The target was a phosphoribosyltransferase domain-containing protein from Spirochaetota.

Target sequence: MRCRSVEYCFDSAFPLFRYAGDVRTAVLAYKSGGRRSLAHFFAEVIAQMLQERFPGRIVVTVPPRPGKLRRKGWDQMEDIARLLERHHGIVVRRILTRADGLQQKALDLQGRAANMRGKIGIAKIFMRQPCAVPSDPVLLDDVLTTGATLSECARALKAAGSVRVDAVAIAAD

Starting binder sequence: MEDDIDFQLRMLEMILKTLKKFEKKLKKSSGDNKEDIKLIKEMRKAVRKEIKAARSGGVSDDPPFFFEFRKKRR

This is the structural model for those sequences.
Amino acid sequence: MRCRSVEYCFDSAFPLFRYAGDVRTAVLAYKSGGRRSLAHFFAEVIAQMLQERFPGRIVVTVPPRPGKLRRKGWDQMEDIARLLERHHGIVVRRILTRADGLQQKALDLQGRAANMRGKIGIAKIFMRQPCAVPSDPVLLDDVLTTGATLSECARALKAAGSVRVDAVAIAAD
Amino acid sequence: MEDDIDFQLRMLEMILKTLKKFEKKLKKSSGDNKEDIKLIKEMRKAVRKEIKAARSGGVSDDPPFFFEFRKKRR
């Protein structure tokens, strides 16, 4: 059987849960309700996953899609990122952004090109700081679906000098 | 593989332990946490089912358990 030629730029991705059943319910309650107590739970699990699989690695956040800015507590992933920094000693860097006006270069993700309007890149203030980009970052995201966003994040990081990019997400759909 | 299954079991056991810890903390809290406690209990049930399945032979359904989203080939 021949697989389609979809290749991701990240090296691995580790969702913590399947996005189904009772886990789906909990994730939706967290995303829609701003349940800060669940943020502490997810942060603790993510921190232990990082310690077990990716000790000592620096976390890089996935920039939020514009639609996710509608909620005033968009901090669902930012809340988790702050908890990782504050309570678990994880270094988190917010060096990726969705750049306006970028050309689409989706030759390797051609079926998804029309859906990736905001290209992801290194934020301008970090482009002249060679130490800003970790050599082996771990991306952090909430739900992994097709992997296209994570792949674009990994591409930007590798173009800026990262050697290996792995990812952790709360759930996979 | 055995290493993937062992990692899955360790992660599932850690998640279960964390859910229990979190439920206890929520029950001690004076806030209104009934919905969060209910969700935590539902997640514990789901995680226990996954642990039982993994111990019974590592059901190799779709793939992994919960972290298999790279397009592996070969």
């Amino acid at each position: 059987m021949r697989c389609r030629s979809v290749e991701y730029c990240f090296d691995s991705a580790f969702p913590l849960f399947r996005y189904a059943g009772d886990v789906r319910t909990a994730v939706l309650a967290y995303k829609s309700g701003g349940r800060r107590s669940l943020a502490h739970f997810f942060a603790e699990v993510i921190a232990q996953m990082l310690q077990e699989r990716f000790p000592g690695r620096i976390v890089v956040t996935v920039p939020p899609r514009p639609g996710k800015l509608r909620r005033k507590g968009w901090d669902q992933m930012e809340d988790i990122a702050r908890l990782l920094e504050r309570h678990h000693g994880i270094v988190v860097r917010r060096i990726l952004t969705r750049a306006d006006g970028l050309q689409q270069k989706a030759l390797d993700l051609q079926g998804r090109a029309a859906n990736m309007r905001g290209k992801i890149g290194i934020a301008k203030i970090f482009m002249r700081q060679p130490c800003a980009v970790p050599s082996d970052p771990v991306l952090l995201d909430d739900v992994l679906t097709t992997g296209a966003t994570l792949s674009e994040c990994a591409r930007a990081l590798k173009a800026a000098g990262s050697v290996r990019v792995d990812a952790v997400a709360i759930a996979a759909d | 593989m055995e290493d993937d299954i062992d990692f899955q079991l360790r992660m599932l056991e850690m998640i279960l332990k964390t859910l229990k810890k979190f439920e206890k903390k929520l029950k001690k809290s004076s806030g209104d946490n009934k919905e969060d406690i209910k969700l935590i209990k539902e997640m514990r049930k789901a995680v226990r089912k996954e642990i039982k399945a993994a111990r019974s032979g590592g059901v190799s359904d779709d793939p992994p358990f919960f972290f298999e989203f790279r397009k592996k080939r070969r």

All structures and binding outcomes described here were predicted by computation, and none was measured.

## Candidate 1: Leu19→Ile

After Leu19→Ile, in the binder's first helix, predicted binding was essentially unchanged. Both side chains rested against target Phe41, as might be expected of similarly sized hydrophobic residues. The binder shifted, losing its Glu50 salt bridge to target Arg18 while the backbone of its Pro63 and Pro64 formed hydrogen bonds with that arginine. The starting design remained the parent sequence.

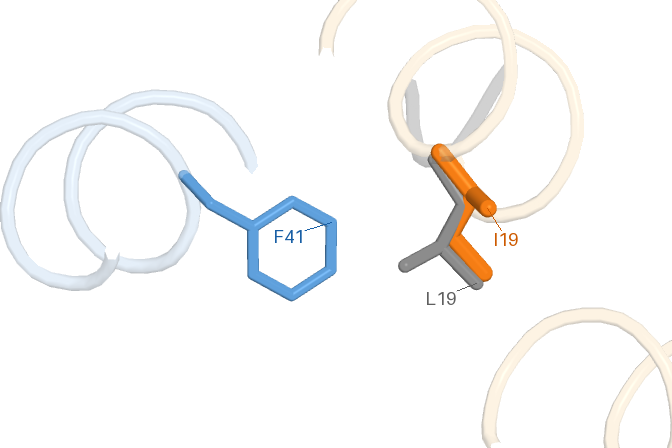
Leu19→Ile beside target Phe41, with the old side chain in gray, the new one in orange and target residues in blue. Dashes in these pictures mark polar contacts in a single prediction; only those that persist from model to model count as bonds in the text.

## Candidate 2: Leu19→Phe

Bearing Leu19→Phe, the binder was predicted to bind less strongly. The ring touched target Phe41 just as leucine had, and small gains elsewhere left the decline unexplained. Since isoleucine was tolerated, the site may suit an aliphatic side chain better than a bulky aromatic one. Leu19 was kept.

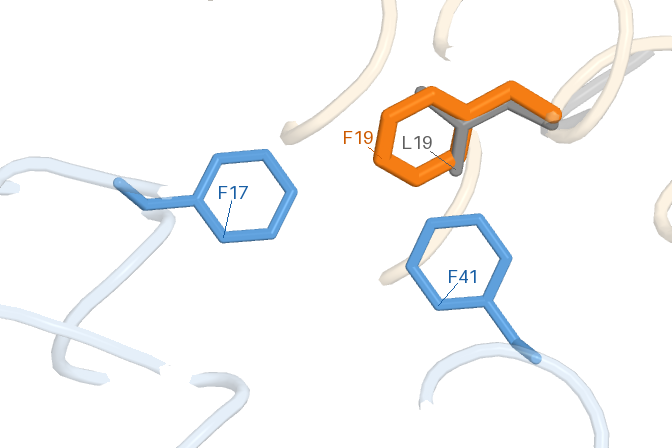
Leu19→Phe with target Phe17 and Phe41.

## Candidate 3: Glu68→Arg

Modeled in the binder's C-terminal loop, Glu68→Arg appeared to enhance binding. Glutamate had made no stable contact, and arginine lay near target Arg18, a pairing of like charges that hardly explains a gain. The benefit may have been indirect: binder Phe69 gained a backbone hydrogen bond with Ala13 in a target strand, while binder Leu26 and Glu50 packed against target Ser37 and Arg18, respectively. This candidate became the parent sequence.

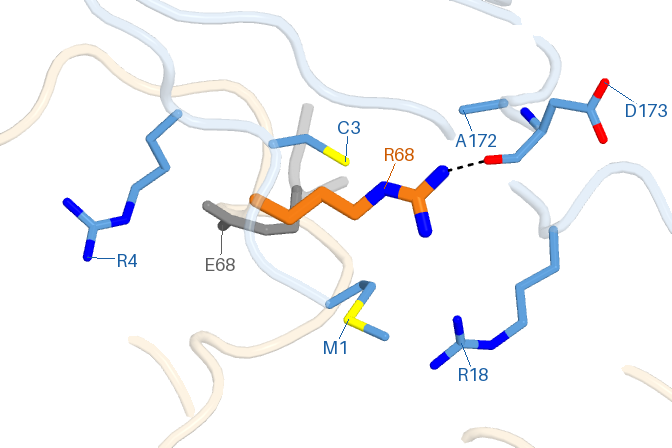
Glu68→Arg with nearby target residues, including Arg18, Ala172 and Asp173.

## Candidate 4: Met11→Val, Thr18→Arg and Lys72→Met

Had Met11→Val, Thr18→Arg and Lys72→Met been made together, binding would probably have been severely compromised. In the first helix, the shorter Val11 still reached target Met49 but no longer Glu52. Binder Arg18 gave up threonine's contact with target Phe41, forming a salt bridge with Glu44 and a hydrogen bond with Gln48. In the loop, Met72 only grazed target Glu7, where lysine had had no steady partner.

Binder Lys21 lost its own salt bridge to target Glu44, and binder Phe22 and Leu26 lost contact with target His40 and Ser37. The long arginine may have disturbed the helix's seating, but no single mutation could be blamed. All three were discarded.

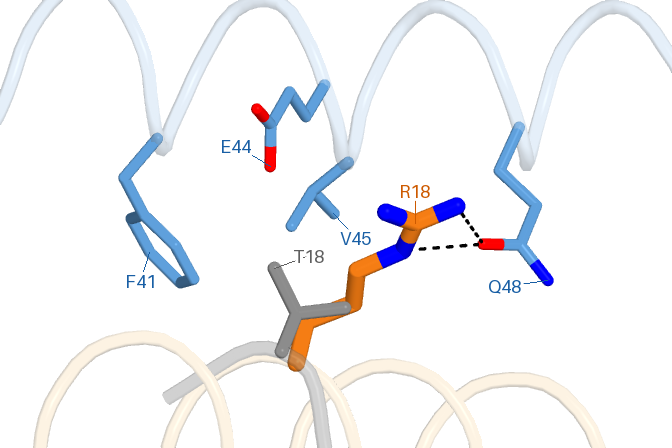
Thr18→Arg with target Phe41, Glu44, Val45 and Gln48.

## Candidate 5: Met11→Arg

Predicted binding was reduced after Met11→Arg alone. Methionine had packed against target Met49 and Glu52. Arginine kept the Met49 contact, formed a salt bridge with Glu52 and hydrogen-bonded to the backbone of target Val45. These contacts looked favorable, but a charged group tucked into an interface must shed water, and that cost may have outweighed them. Met11 stayed.

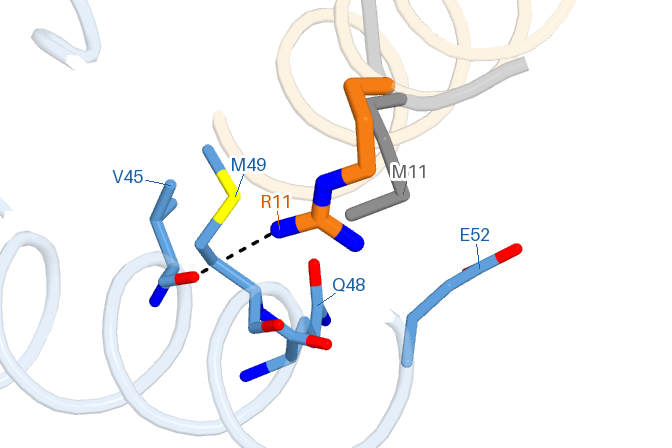
Met11→Arg with target Val45, Gln48, Met49 and Glu52.

## Candidate 6: Phe69→Trp

With Phe69→Trp in its loop, the binder was expected to bind more weakly. Phenylalanine had nestled among target Tyr8, Ala13, Pro15, Leu144 and Ala172. Tryptophan kept the backbone hydrogen bond to Ala13 but exchanged Ala172 for target Phe10, Thr146 and Gly147.

Nearby, binder Arg70 lost contact with target Ser12, and binder Lys71 lost its backbone hydrogen bond to target Asp11. Accommodating the larger ring may therefore have pulled the loop off the target strand. Phe69 was retained.

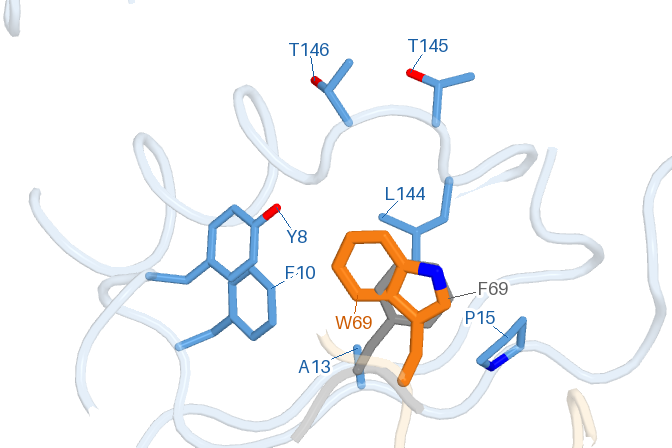
Phe69→Trp among target residues including Tyr8, Phe10, Ala13, Pro15 and Leu144.

## Candidate 7: Phe66→His

Another loop mutation, Phe66→His, appeared in the model to leave binding unaffected. Phenylalanine had packed against target Leu16 and Met49, whereas histidine touched target Phe14 and hydrogen-bonded to the Leu16 backbone. The polar bond plausibly compensated for lost hydrophobic contact. The parent sequence was unchanged.

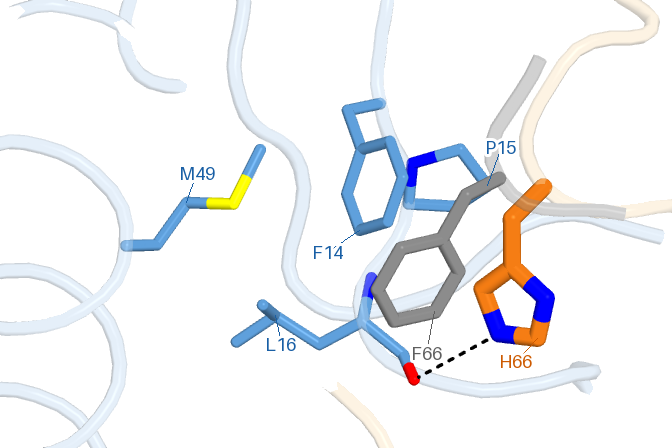
Phe66→His with target Phe14, Pro15, Leu16 and Met49.

## Candidate 8: Phe22→Ile

Making Phe22→Ile in the first helix would probably have impaired binding greatly. The aromatic ring had spanned His40, Phe41 and Glu44 on a target helix, but isoleucine reached only Phe41. The binder shifted, and its Met11, Ile40 and Met43 lost contact with target Glu52, Leu38 and Phe42, respectively. Such scattered losses suggested that the broad ring helped position both binder helices. The mutation was rejected.

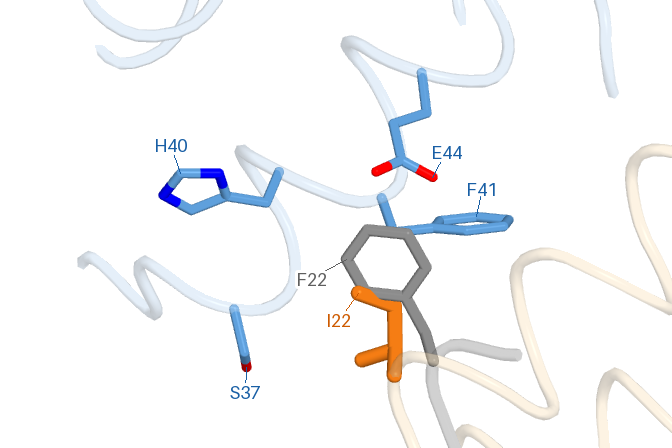
Phe22→Ile with target Ser37, His40, Phe41 and Glu44.

## Candidate 9: Ile15→Gln

Predicted binding improved after Ile15→Gln in the first helix. Isoleucine had packed against target Phe17 and Val45. Glutamine gave up Val45 but kept Phe17 and hydrogen-bonded to the backbone of target Leu16. Binder Thr18 also gained a hydrogen bond to target Gln48. A neutral amide can satisfy a backbone polar group without burying a charge, which may explain its success beside hydrophobic neighbors. Gln15 joined Arg68 in the parent sequence.

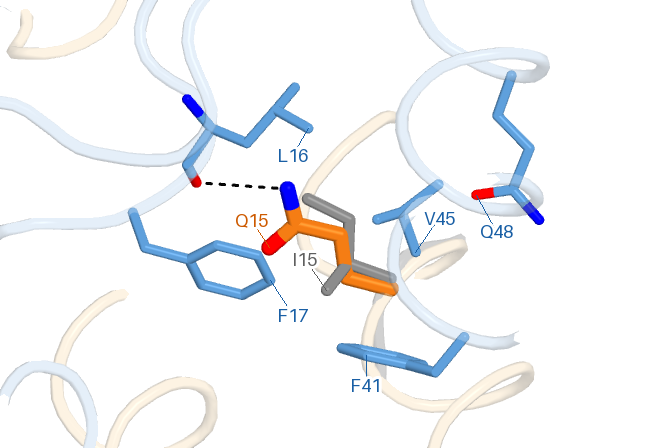
Ile15→Gln with target Leu16, Phe17, Phe41, Val45 and Gln48.

## Candidate 10: Met14→Lys, Lys28→Ser and Ile40→Leu

Carrying Met14→Lys, Lys28→Ser and Ile40→Leu, the binder was predicted to bind more strongly. In the first helix, Met14 had touched target Gln48 and Glu52; lysine lost the former but added a salt bridge to the latter. Binder position 28 had no stable target contact before or after. In the second helix, Leu40 packed against target Leu38 and Phe41, as isoleucine had.

The salt bridge was a plausible contributor, but the mutations were not tested separately, so none could take the credit. All three entered the parent sequence.

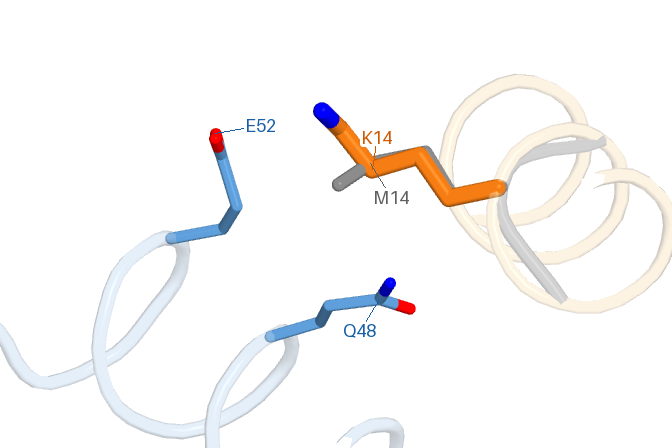
Met14→Lys with target Gln48 and Glu52.

## Candidate 11: Phe69→Leu

When Phe69→Leu was modeled, it appeared to impair binding. Leucine kept the backbone hydrogen bond to target Ala13 and touched Phe10 and Leu144, but lost Tyr8, Pro15 and Ala172. Binder Phe65 and Phe67 also lost contact with target Pro15 and Phe14, respectively. With both a larger and a smaller replacement faring worse, the pocket seemed matched to phenylalanine's size and shape. Phe69 stayed.

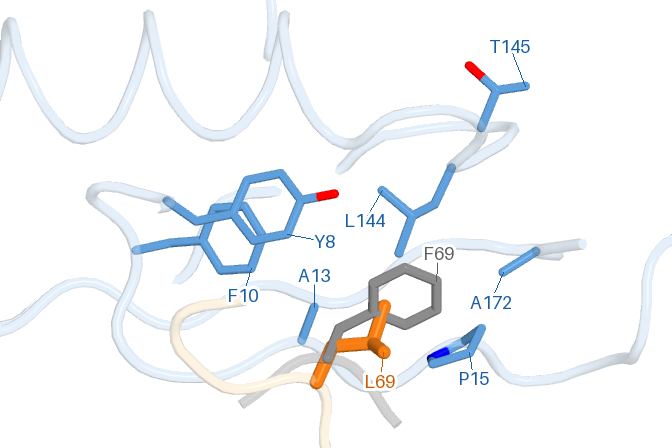
Phe69→Leu among target residues including Tyr8, Ala13, Pro15, Leu144 and Ala172.

## Candidate 12: Arg73→Thr

Had Arg73→Thr been made, binding would probably have been about the same. Neither side chain made a lasting target contact from this position near the binder's C-terminus, so there was presumably little to gain or lose. The mutation was not carried forward.

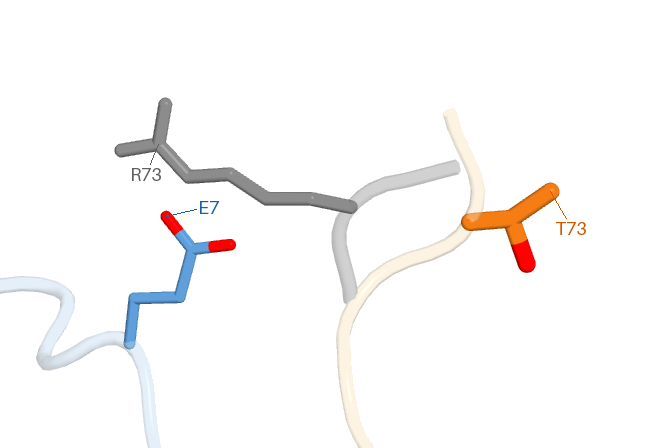
Arg73→Thr with target Glu7.

## Candidate 13: Lys21→His

After Lys21→His in the first helix, computed binding barely changed. Lysine had formed a salt bridge with target Glu44, and histidine had no steady partner. The bridge thus seemed dispensable, as ion pairs often are when water competes for the charges. The parent sequence kept Lys21.

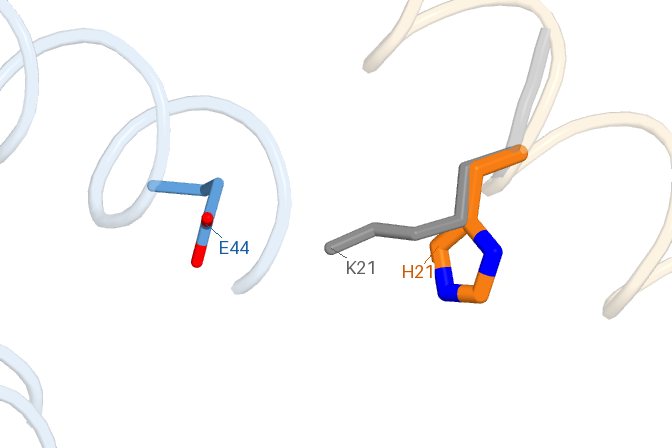
Lys21→His with target Glu44.

## Candidate 14: Met11→Val, Phe66→Tyr and Phe69→Trp

Bearing Met11→Val, Phe66→Tyr and Phe69→Trp, the binder was predicted to bind less strongly. Val11 kept target Met49 but lost Gln48 and Glu52. Tyr66 touched target Pro15 in place of Phe14, Leu16 and Met49. Trp69 kept phenylalanine's partners and added target Phe10, Thr145 and Thr146.

Tryptophan had already been unfavorable alone, although the thinner packing at binder positions 11 and 66 could also have contributed. None of these mutations was adopted.

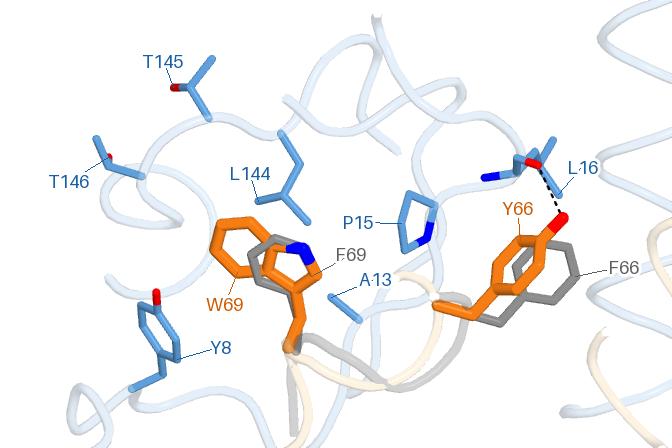
Phe66→Tyr and Phe69→Trp with target residues including Tyr8, Ala13, Pro15, Leu16 and Leu144.

## Candidate 15: Leu39→Asp

In the model, Leu39→Asp in the second helix seemed to leave binding much as it was. Leucine had packed against target Ala26 and Arg35. Aspartate kept Ala26, touched target Leu38 and formed a salt bridge with Arg35. Having an opposite charge within reach probably offset the loss of a hydrophobic side chain. Leu39 was retained.

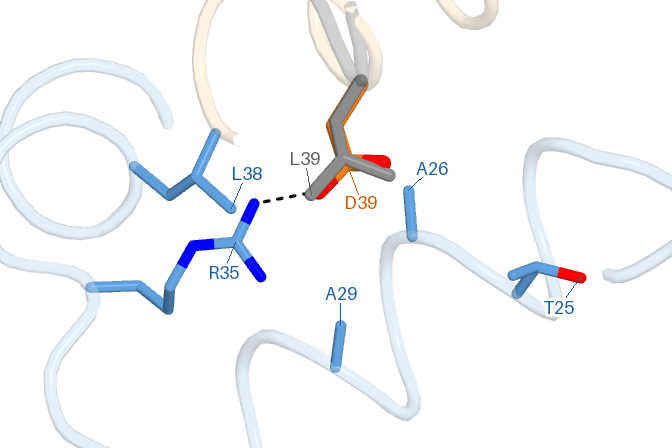
Leu39→Asp with target Thr25, Ala26, Ala29, Arg35 and Leu38.

## The final design

The best design was candidate 10, which carried Met14→Lys, Ile15→Gln, Lys28→Ser, Ile40→Leu and Glu68→Arg. It was predicted to bind far better than the starting design, and its interface was modeled with confidence.

Final binder sequence: MEDDIDFQLRMLEKQLKTLKKFEKKLKSSSGDNKEDIKLLKEMRKAVRKEIKAARSGGVSDDPPFFFRFRKKRR

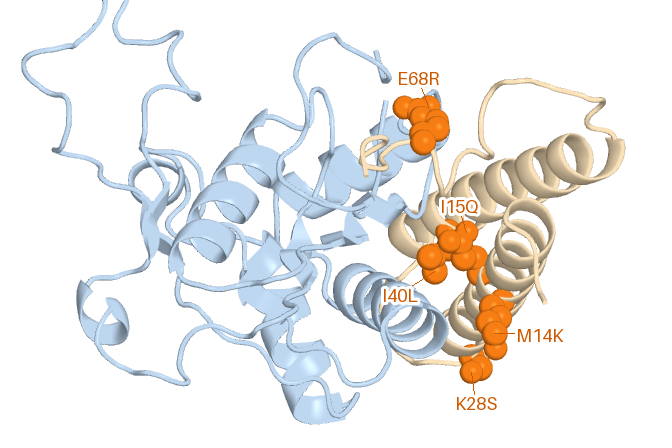
The whole final complex, with the target in pale blue, the binder in pale orange and side chains that differ from the start as orange spheres.

## What the target wants from a binder

The predictions favored two well-fitted aromatic anchors: binder Phe22 across target His40, Phe41 and Glu44, and binder Phe69 in the pocket of target Tyr8, Ala13, Pro15, Leu144 and Ala172. Beside that pocket, the backbone of binder Phe69 and Lys71 paired with target Ala13 and Asp11.

Along the first helix, the models preferred methionine at binder position 11 against target Met49, glutamine at 15 to reach the target Leu16 backbone, and leucine or isoleucine at 19 against target Phe41. Binder Thr18 and the second helix's Leu40 and Met43 also surrounded that target ring. Lys14, paired with target Glu52, belonged to a favorable combination, and Arg68 helped for unclear reasons. Binder positions 21, 39, 66 and 73 each tolerated a polar replacement.

The predictions argued against replacing either anchor with an aliphatic residue, enlarging binder position 19 or 69, or putting arginine at 11 and possibly 18. Added contacts alone did not ensure better predicted binding, so a new side chain was best judged by its fit and by whether the surrounding interface held.